Lecture notes: replacements in a two-helix minibinder against a Jab1/MPN domain protein

The target was a predicted metalloprotease containing a Jab1/MPN domain, from Acidilobus; the sequence shown may be one domain of it.

Target sequence: MRSLVIGRGLAEHLRMLSMGRSEETGLCLGIGNRVLALEPAENVLRSPTEFMANPLDIVAGYAVAENLGVEVVALYHTHPGGLPVPSDKDAEGMRLWPLPWIIASRSGLRAWVLSNDAPEEIAIEIV

Starting binder, the first template: MKTKIEQAIEFKEESIKIQEEKLEKLLKADKENGELKDEIRKQKLIVQQFKDALEFHKEIRDAQ

Backbone model:
């Protein structure tokens, strides 16, 4: 079973980004299954139920990963006022961007991958 | 010709301007209503997050 590992400080940061009314998003940079840094991306939508990352911020994040010799190991976004569970729109996004997704809410973080064209939860270890 | 990290710095500088504009709009709206404290706190965190990323990008550039 695939899992992700994230430090307690980064996990708390993602939980804090879950406040307010709009979704926040970005890339998780790291090695293997370990998230080592967050690279933020502007969400160009002002919706509580969907997001679209500014593609220039995505390009910037991949450039940073390349220069550091690390990988983009996951995407993150937040569900303000919701559960850390993918919506139908999130599932569509996962089909287009089939990395693991970390979804954060005020209640915590959960991680998801596509399996048989549907989101499947994977373990996330906070260390 | 700009390198990939130099382009990333420029993109992040533009994103910071956008995030700072969002913060300014929230501060102006809050003066009228006073109900946006959590939104302002979050937006300040976002501005700082983007600025920290920019500084890290510059450190990468300067190390090369």

The structures were computer models and the outcomes were calculated from them, so nothing below was measured at the bench.

1. The first mutant carried K42Q, in helix 2 of the binder. K42 formed a salt bridge with target E24, hydrogen-bonded to the backbone of target M19 and S22, and packed against M19 and E24. Predicted affinity increased, and K42Q became part of the template. Q42 hydrogen-bonded to the backbone of target M16 and L17 and packed on M19 and G20. Nearby, Q49 gained packing on L17 and F50 on E42, while binder E39 lost its contacts with G20 and the backbone of R21. Glutamine is polar without being charged, which probably suited a site made largely of backbone, although the contacts alone do not show why losing a salt bridge cost so little.

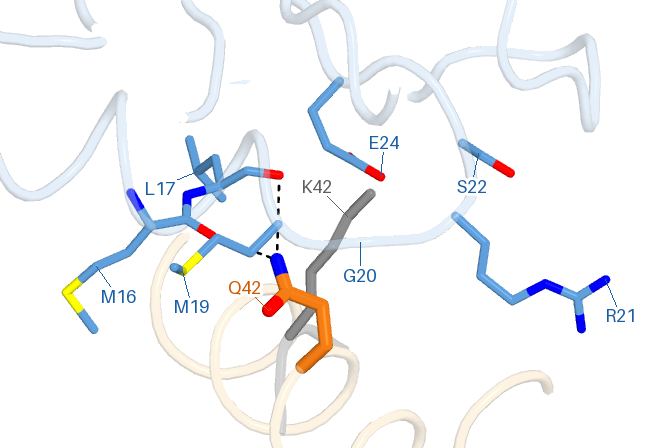
Close-up of K42Q, with the old side chain in gray, the new one in orange and target residues including M16, L17, M19 and E24 in blue. These views use one predicted model apiece and draw its polar contacts as dashes; some don't hold up in repeat predictions, and the text doesn't count them.

2. L45V shortened a helix 2 side chain that packed on target H13 and M16. The modelled interface deteriorated, and the template was kept. V45 made only marginal contact with H13, M16 and L17, and F50 lost its packing on target E42. Valine is smaller than leucine, so it probably filled this greasy patch less well.

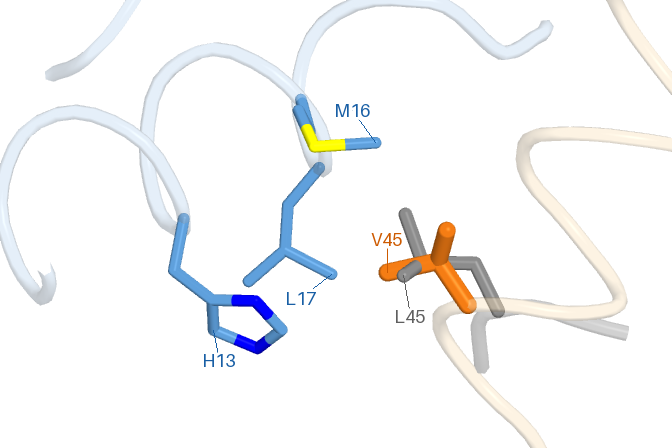
Close-up of L45V beside target H13, M16 and L17.

3. K37A and H57R were made together in helix 2. K37 had no steady contact with the target; H57 hydrogen-bonded to target E39 and packed on E39 and V64. The mutant scored far below the template, which stayed in place. The model did not settle on a reliable arrangement of the two chains, so no new contacts could be read. Arginine could in principle pair with E39, but it is much larger than histidine, and its bulk may have been the difficulty. The pair does not show which replacement did the harm.

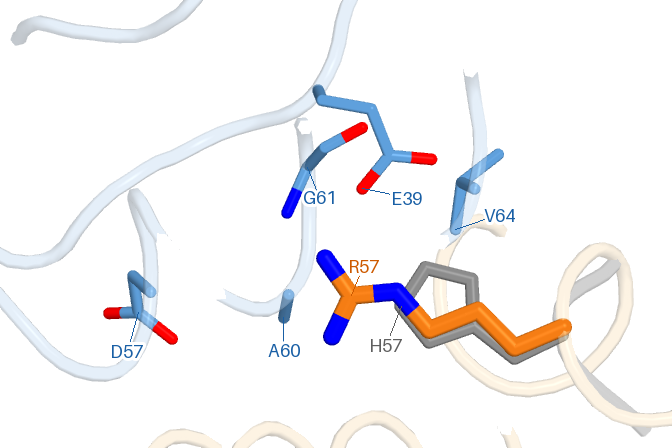
Close-up of H57R laid onto the earlier design's pose, near target E39, D57, A60 and V64.

4. Q49L+F50L changed two neighbors in helix 2. Q49 hydrogen-bonded to target H13 and Y76 and packed on H13, L17 and P40; F50 packed on P40, A41 and E42. The predicted effect was strongly negative, and the template was unchanged. Binding was no longer modelled with any certainty. Leucine cannot replace the hydrogen bonds of Q49, nor the aromatic ring of F50, and either loss might have mattered.

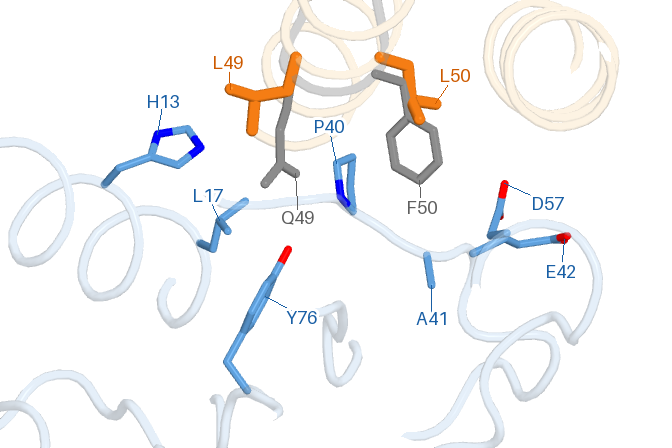
Close-up of Q49L+F50L laid onto the earlier design's pose, near target H13, P40, E42 and Y76.

5. Q42M+F50Y again touched helix 2. Q42 held the backbone of target M16 and L17 by hydrogen bonds and packed on M19 and G20, while F50 lay against P40, A41 and E42. Predicted affinity decreased greatly, and the template carried on. The complex could not be placed dependably. Methionine lacks the amide that made the hydrogen bonds, a plausible part of the loss, but the two replacements were not separated here.

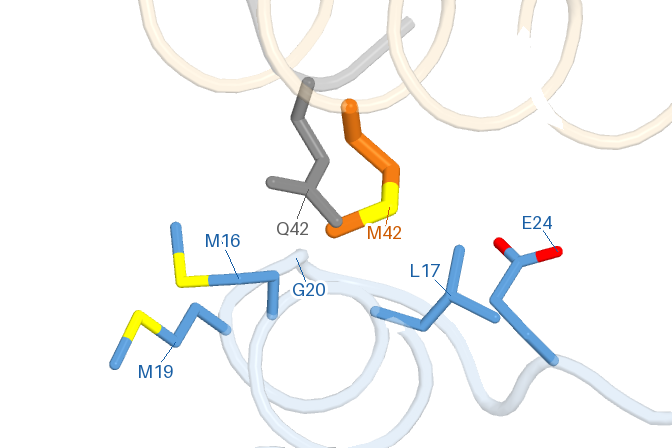
Close-up of Q42M near target M16, L17, M19, G20 and E24.

6. I18E placed an acid in helix 1, where I18 had packed on target E42. The modelled interface deteriorated sharply, and the template stood. No trustworthy docked model emerged. Two negative charges probably repelled each other, since E18 would have faced E42.

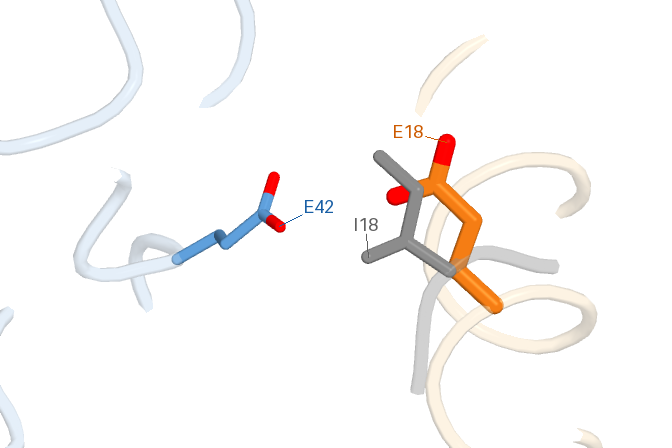
Close-up of I18E beside target E42.

7. I18H+I46Y altered both helices. I18 packed on target E42, and I46, in helix 2, packed on target E24. The mutant fell far below the template, which was retained. The position of the binder on the target became uncertain. Both new side chains are more polar than isoleucine, which may have weakened the packing, but the pair cannot assign the blame.

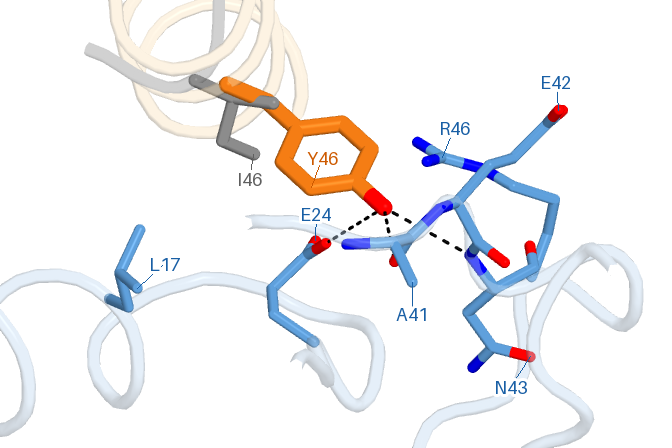
Close-up of I46Y, with target residues including L17, E24, E42 and R46.

8. F50A+I60Y changed two helix 2 positions. F50 packed on target P40, A41 and E42; I60 packed on N67 and L68. The predicted effect was negative and large, so the template did not change. The model gave no firm placement. Alanine is far smaller than phenylalanine and probably left space beside P40, while tyrosine is bulkier than isoleucine; their shares of the loss are unknown.

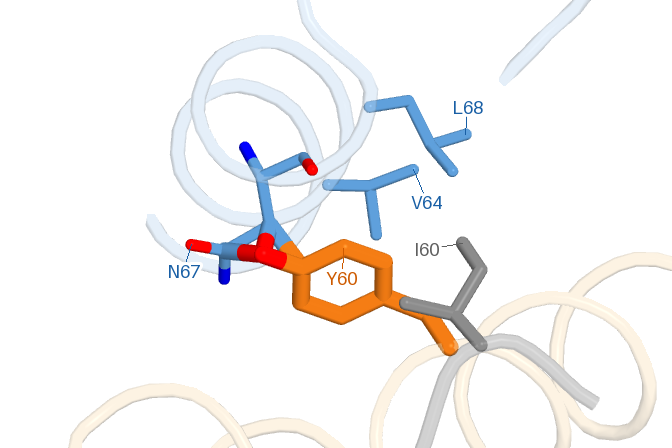
Close-up of I60Y near target V64, N67 and L68.

9. H57L was made alone. H57 hydrogen-bonded to target E39 and packed on E39 and V64. Predicted affinity dropped by a large margin, and the template was kept. The modelled complex was too uncertain to yield contacts. Leucine could still pack on V64 but cannot hydrogen-bond to E39, so the lost polar contact was the likely cause.

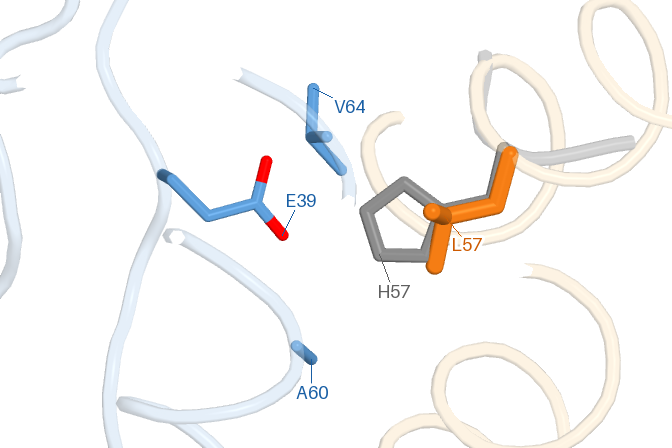
Close-up of H57L near target E39, A60 and V64.

10. I46R put a positive charge in helix 2, where I46 had packed on target E24. The mutant scored far below the template, which remained. Once more the modelling found no dependable pose. Charge alone would have favored arginine beside an acid, so the result suggests that its extra length and polarity were poorly tolerated here. The contacts do not settle the matter.

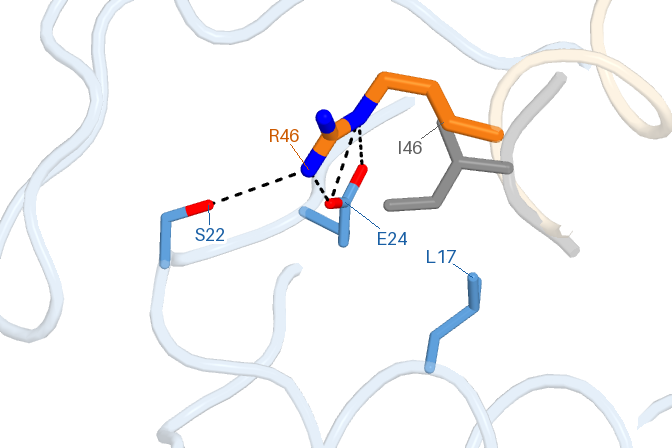
Close-up of I46R near target L17, S22 and E24.

11. Q42L tested a greasy side chain at position 42 without a second replacement. Q42 hydrogen-bonded to the backbone of target M16 and L17 and packed on M19 and G20. The modelled interface became much worse, and the template was unchanged. L42 kept only its packing on G20. Elsewhere, F11 lost A60, Q49 lost L17 and H57 lost its packing on target E39. Leucine cannot form hydrogen bonds through its side chain, which probably explains much of the loss.

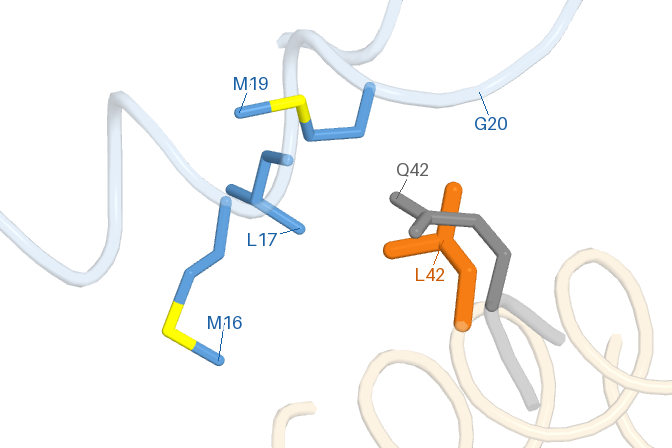
Close-up of Q42L near target M16, L17, M19 and G20.

12. F11W+Q49M joined one position from each helix. F11 packed on target L56, V59 and A60; Q49 hydrogen-bonded to H13 and Y76 and packed on H13, L17 and P40. Predicted affinity fell steeply, and the template held. W11 packed on the same three residues as F11, while M49 packed on L17 and L38 without hydrogen bonds. F50 lost E42, and H57 lost its packing on target E39, although Q42 and I46 both gained L17. The missing polar contacts at position 49 are a likely factor, but the larger ring at position 11 cannot be excluded.

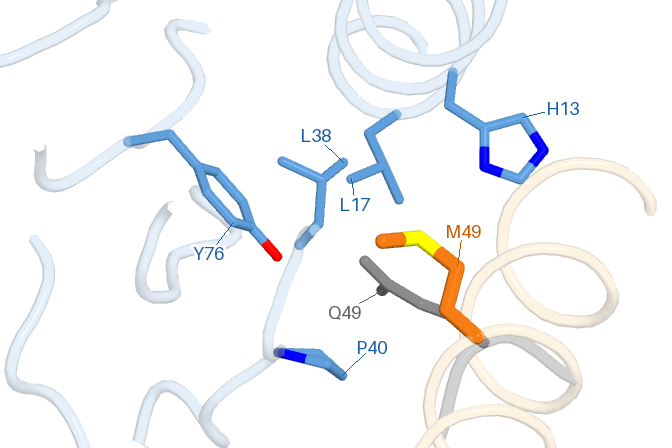
Close-up of Q49M near target H13, L17, L38, P40 and Y76.

13. F50Y was made alone, where F50 packed on target P40, A41 and E42. The predicted effect was strongly negative, and the template stayed as it was. The model offered no secure pose. Tyrosine keeps the aromatic ring but adds a hydroxyl, and that polar group was probably unwelcome in this packing site.

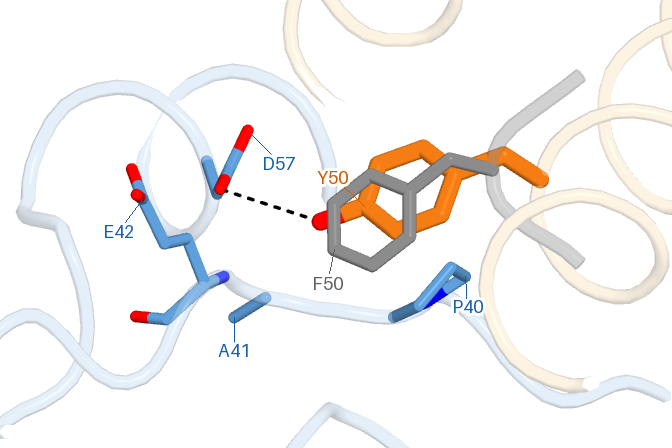
Close-up of F50Y near target P40, A41, E42 and D57.

14. A53I+I60W enlarged two helix 2 side chains. A53 packed on target P40, and I60 on N67 and L68. The mutant came out far below the template, which was carried on. The chains could not be docked reliably in the model. Both new side chains are bulkier, so crowding is a reasonable guess, but neither replacement was isolated.

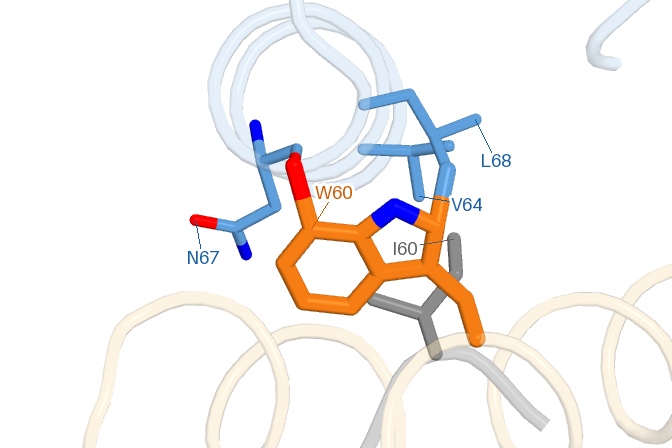
Close-up of I60W near target V64, N67 and L68.

15. A8L+Q49T changed helix 1 and helix 2. A8 packed on target A60; Q49 hydrogen-bonded to H13 and Y76 and packed on H13, L17 and P40. Predicted affinity increased, and both replacements entered the template. The pose shifted. L8 packed on A60, A63 and V64, while T49 kept the hydrogen bond to H13 and packed on L38 and P40. K4 exchanged its salt bridge with E66 for packing on N67, I5 reached L68, and K22 formed a salt bridge with target E42; F11 lost L56 and V59. The larger greasy side chain at position 8 probably helped, but the credit must be shared with Q49T.

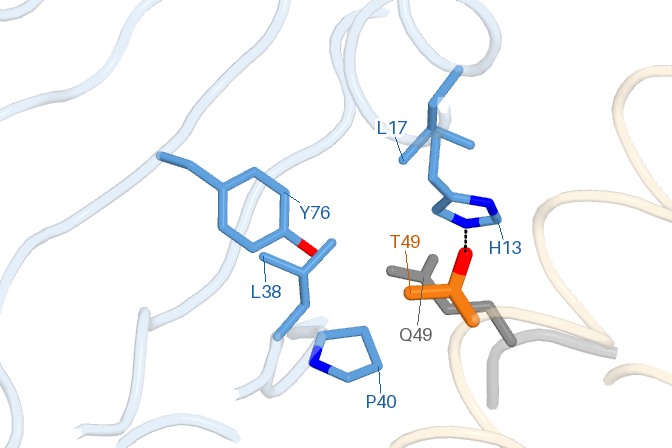
Close-up of Q49T near target H13, L17, L38, P40 and Y76.

16. K12Q+F50Y was built on this new template. K12, in helix 1, formed a salt bridge with target E39, and F50 packed on P40. The modelled interface deteriorated severely, and the template was retained. Q12 hydrogen-bonded to E39, and Y50 still packed on P40. L8 exchanged A60 for N67, and F56 gained L68. Glutamine has no charge to offer E39, a probable weakness, though F50Y may have contributed too.

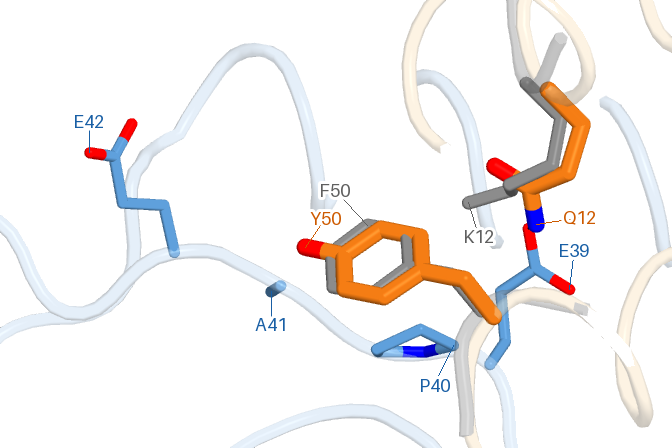
Close-up of K12Q+F50Y near target E39, P40, A41 and E42.

17. K12Q+I60V removed the same K12 salt bridge with target E39 and trimmed I60, which packed on L68. The mutant scored far below the template, which did not change. Q12 made only slight contact with E39 and V64, while V60 still packed on L68. F11 gained L56, binder E39 gained R21 and F56 gained L68, but K4 lost N67, I5 lost L68 and T49 lost L38. Loss of charge at position 12 is again the likelier reason, without being proved.

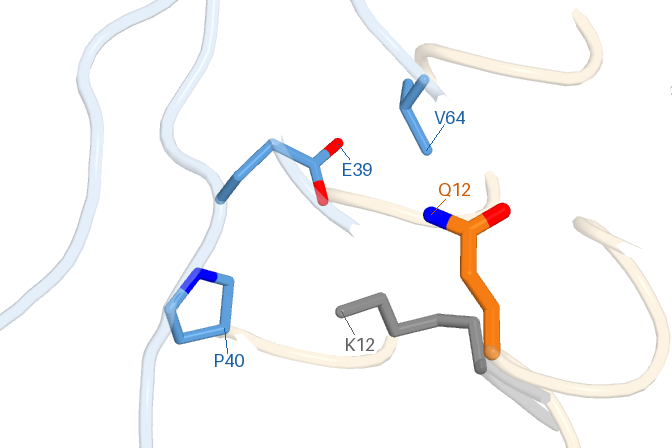
Close-up of K12Q near target E39, P40 and V64.

18. K12Q+K58I paired the loss of the K12 salt bridge with a change at K58, which had no steady target contact. Predicted affinity decreased greatly, and the template remained. Q12 scarcely met target E39 and P40, and I58 also made no steady contact. F11 gained L56 and binder E39 gained R21, but Q42 lost its hydrogen bond to the backbone of G20. The missing charge beside E39 probably mattered most, since position 58 stayed away from the target.

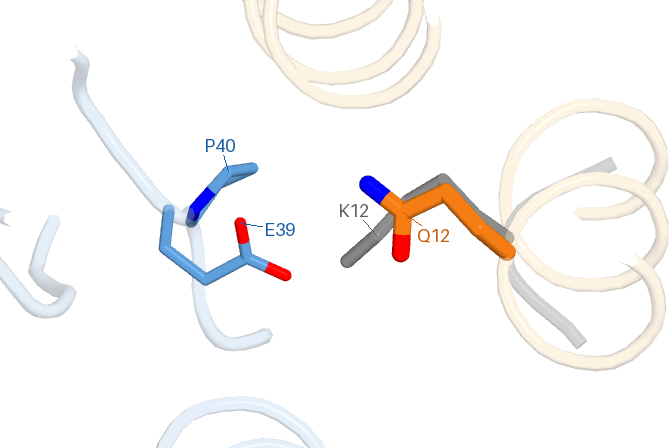
Close-up of K12Q near target E39 and P40.

The best design overall was therefore the mutant from paragraph 15, carrying K42Q+A8L+Q49T, with a predicted affinity far above that of the starting binder.

Best design: MKTKIEQLIEFKEESIKIQEEKLEKLLKADKENGELKDEIRQQKLIVQTFKDALEFHKEIRDAQ

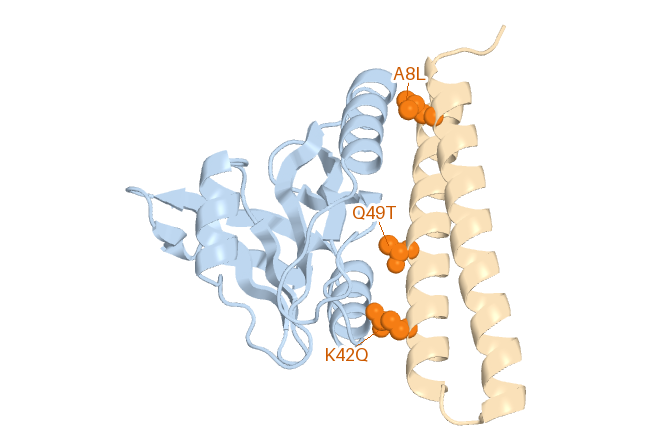
The whole final complex, with the target in pale blue, the binder in pale orange and the side chains that differ from the start as orange spheres.

What did this target want from a binder? The predictions favored greasy side chains of fitting size on both helices. Leucine was preferred to valine at position 45, facing target M16 and L17. Phenylalanine was preferred at position 50, against P40: tyrosine failed there even alone, while alanine and leucine failed only in pairs. Isoleucine was favored at positions 18 and 46, where glutamate and arginine respectively failed alone, though both were tested before the pose shifted. Leucine at position 8 came with an improvement shared with Q49T.

Polar side chains were favored where they had partners. Glutamine at position 42 reached target backbone and was preferred to lysine and leucine. Histidine at position 57 met target E39, and leucine there failed alone. Threonine at position 49 kept the bond to H13, whereas leucine and methionine appeared only in failing pairs. Lysine at position 12 was probably worth keeping opposite E39, as all three mutants without it fell far behind, each with a second replacement.

The predictions advised against an acid near E42, a purely greasy side chain at position 42 or 57, and a hydroxyl on the ring at position 50. More doubtfully, they advised against changing I60, enlarging A53 or widening F11, since those replacements were tried only in pairs.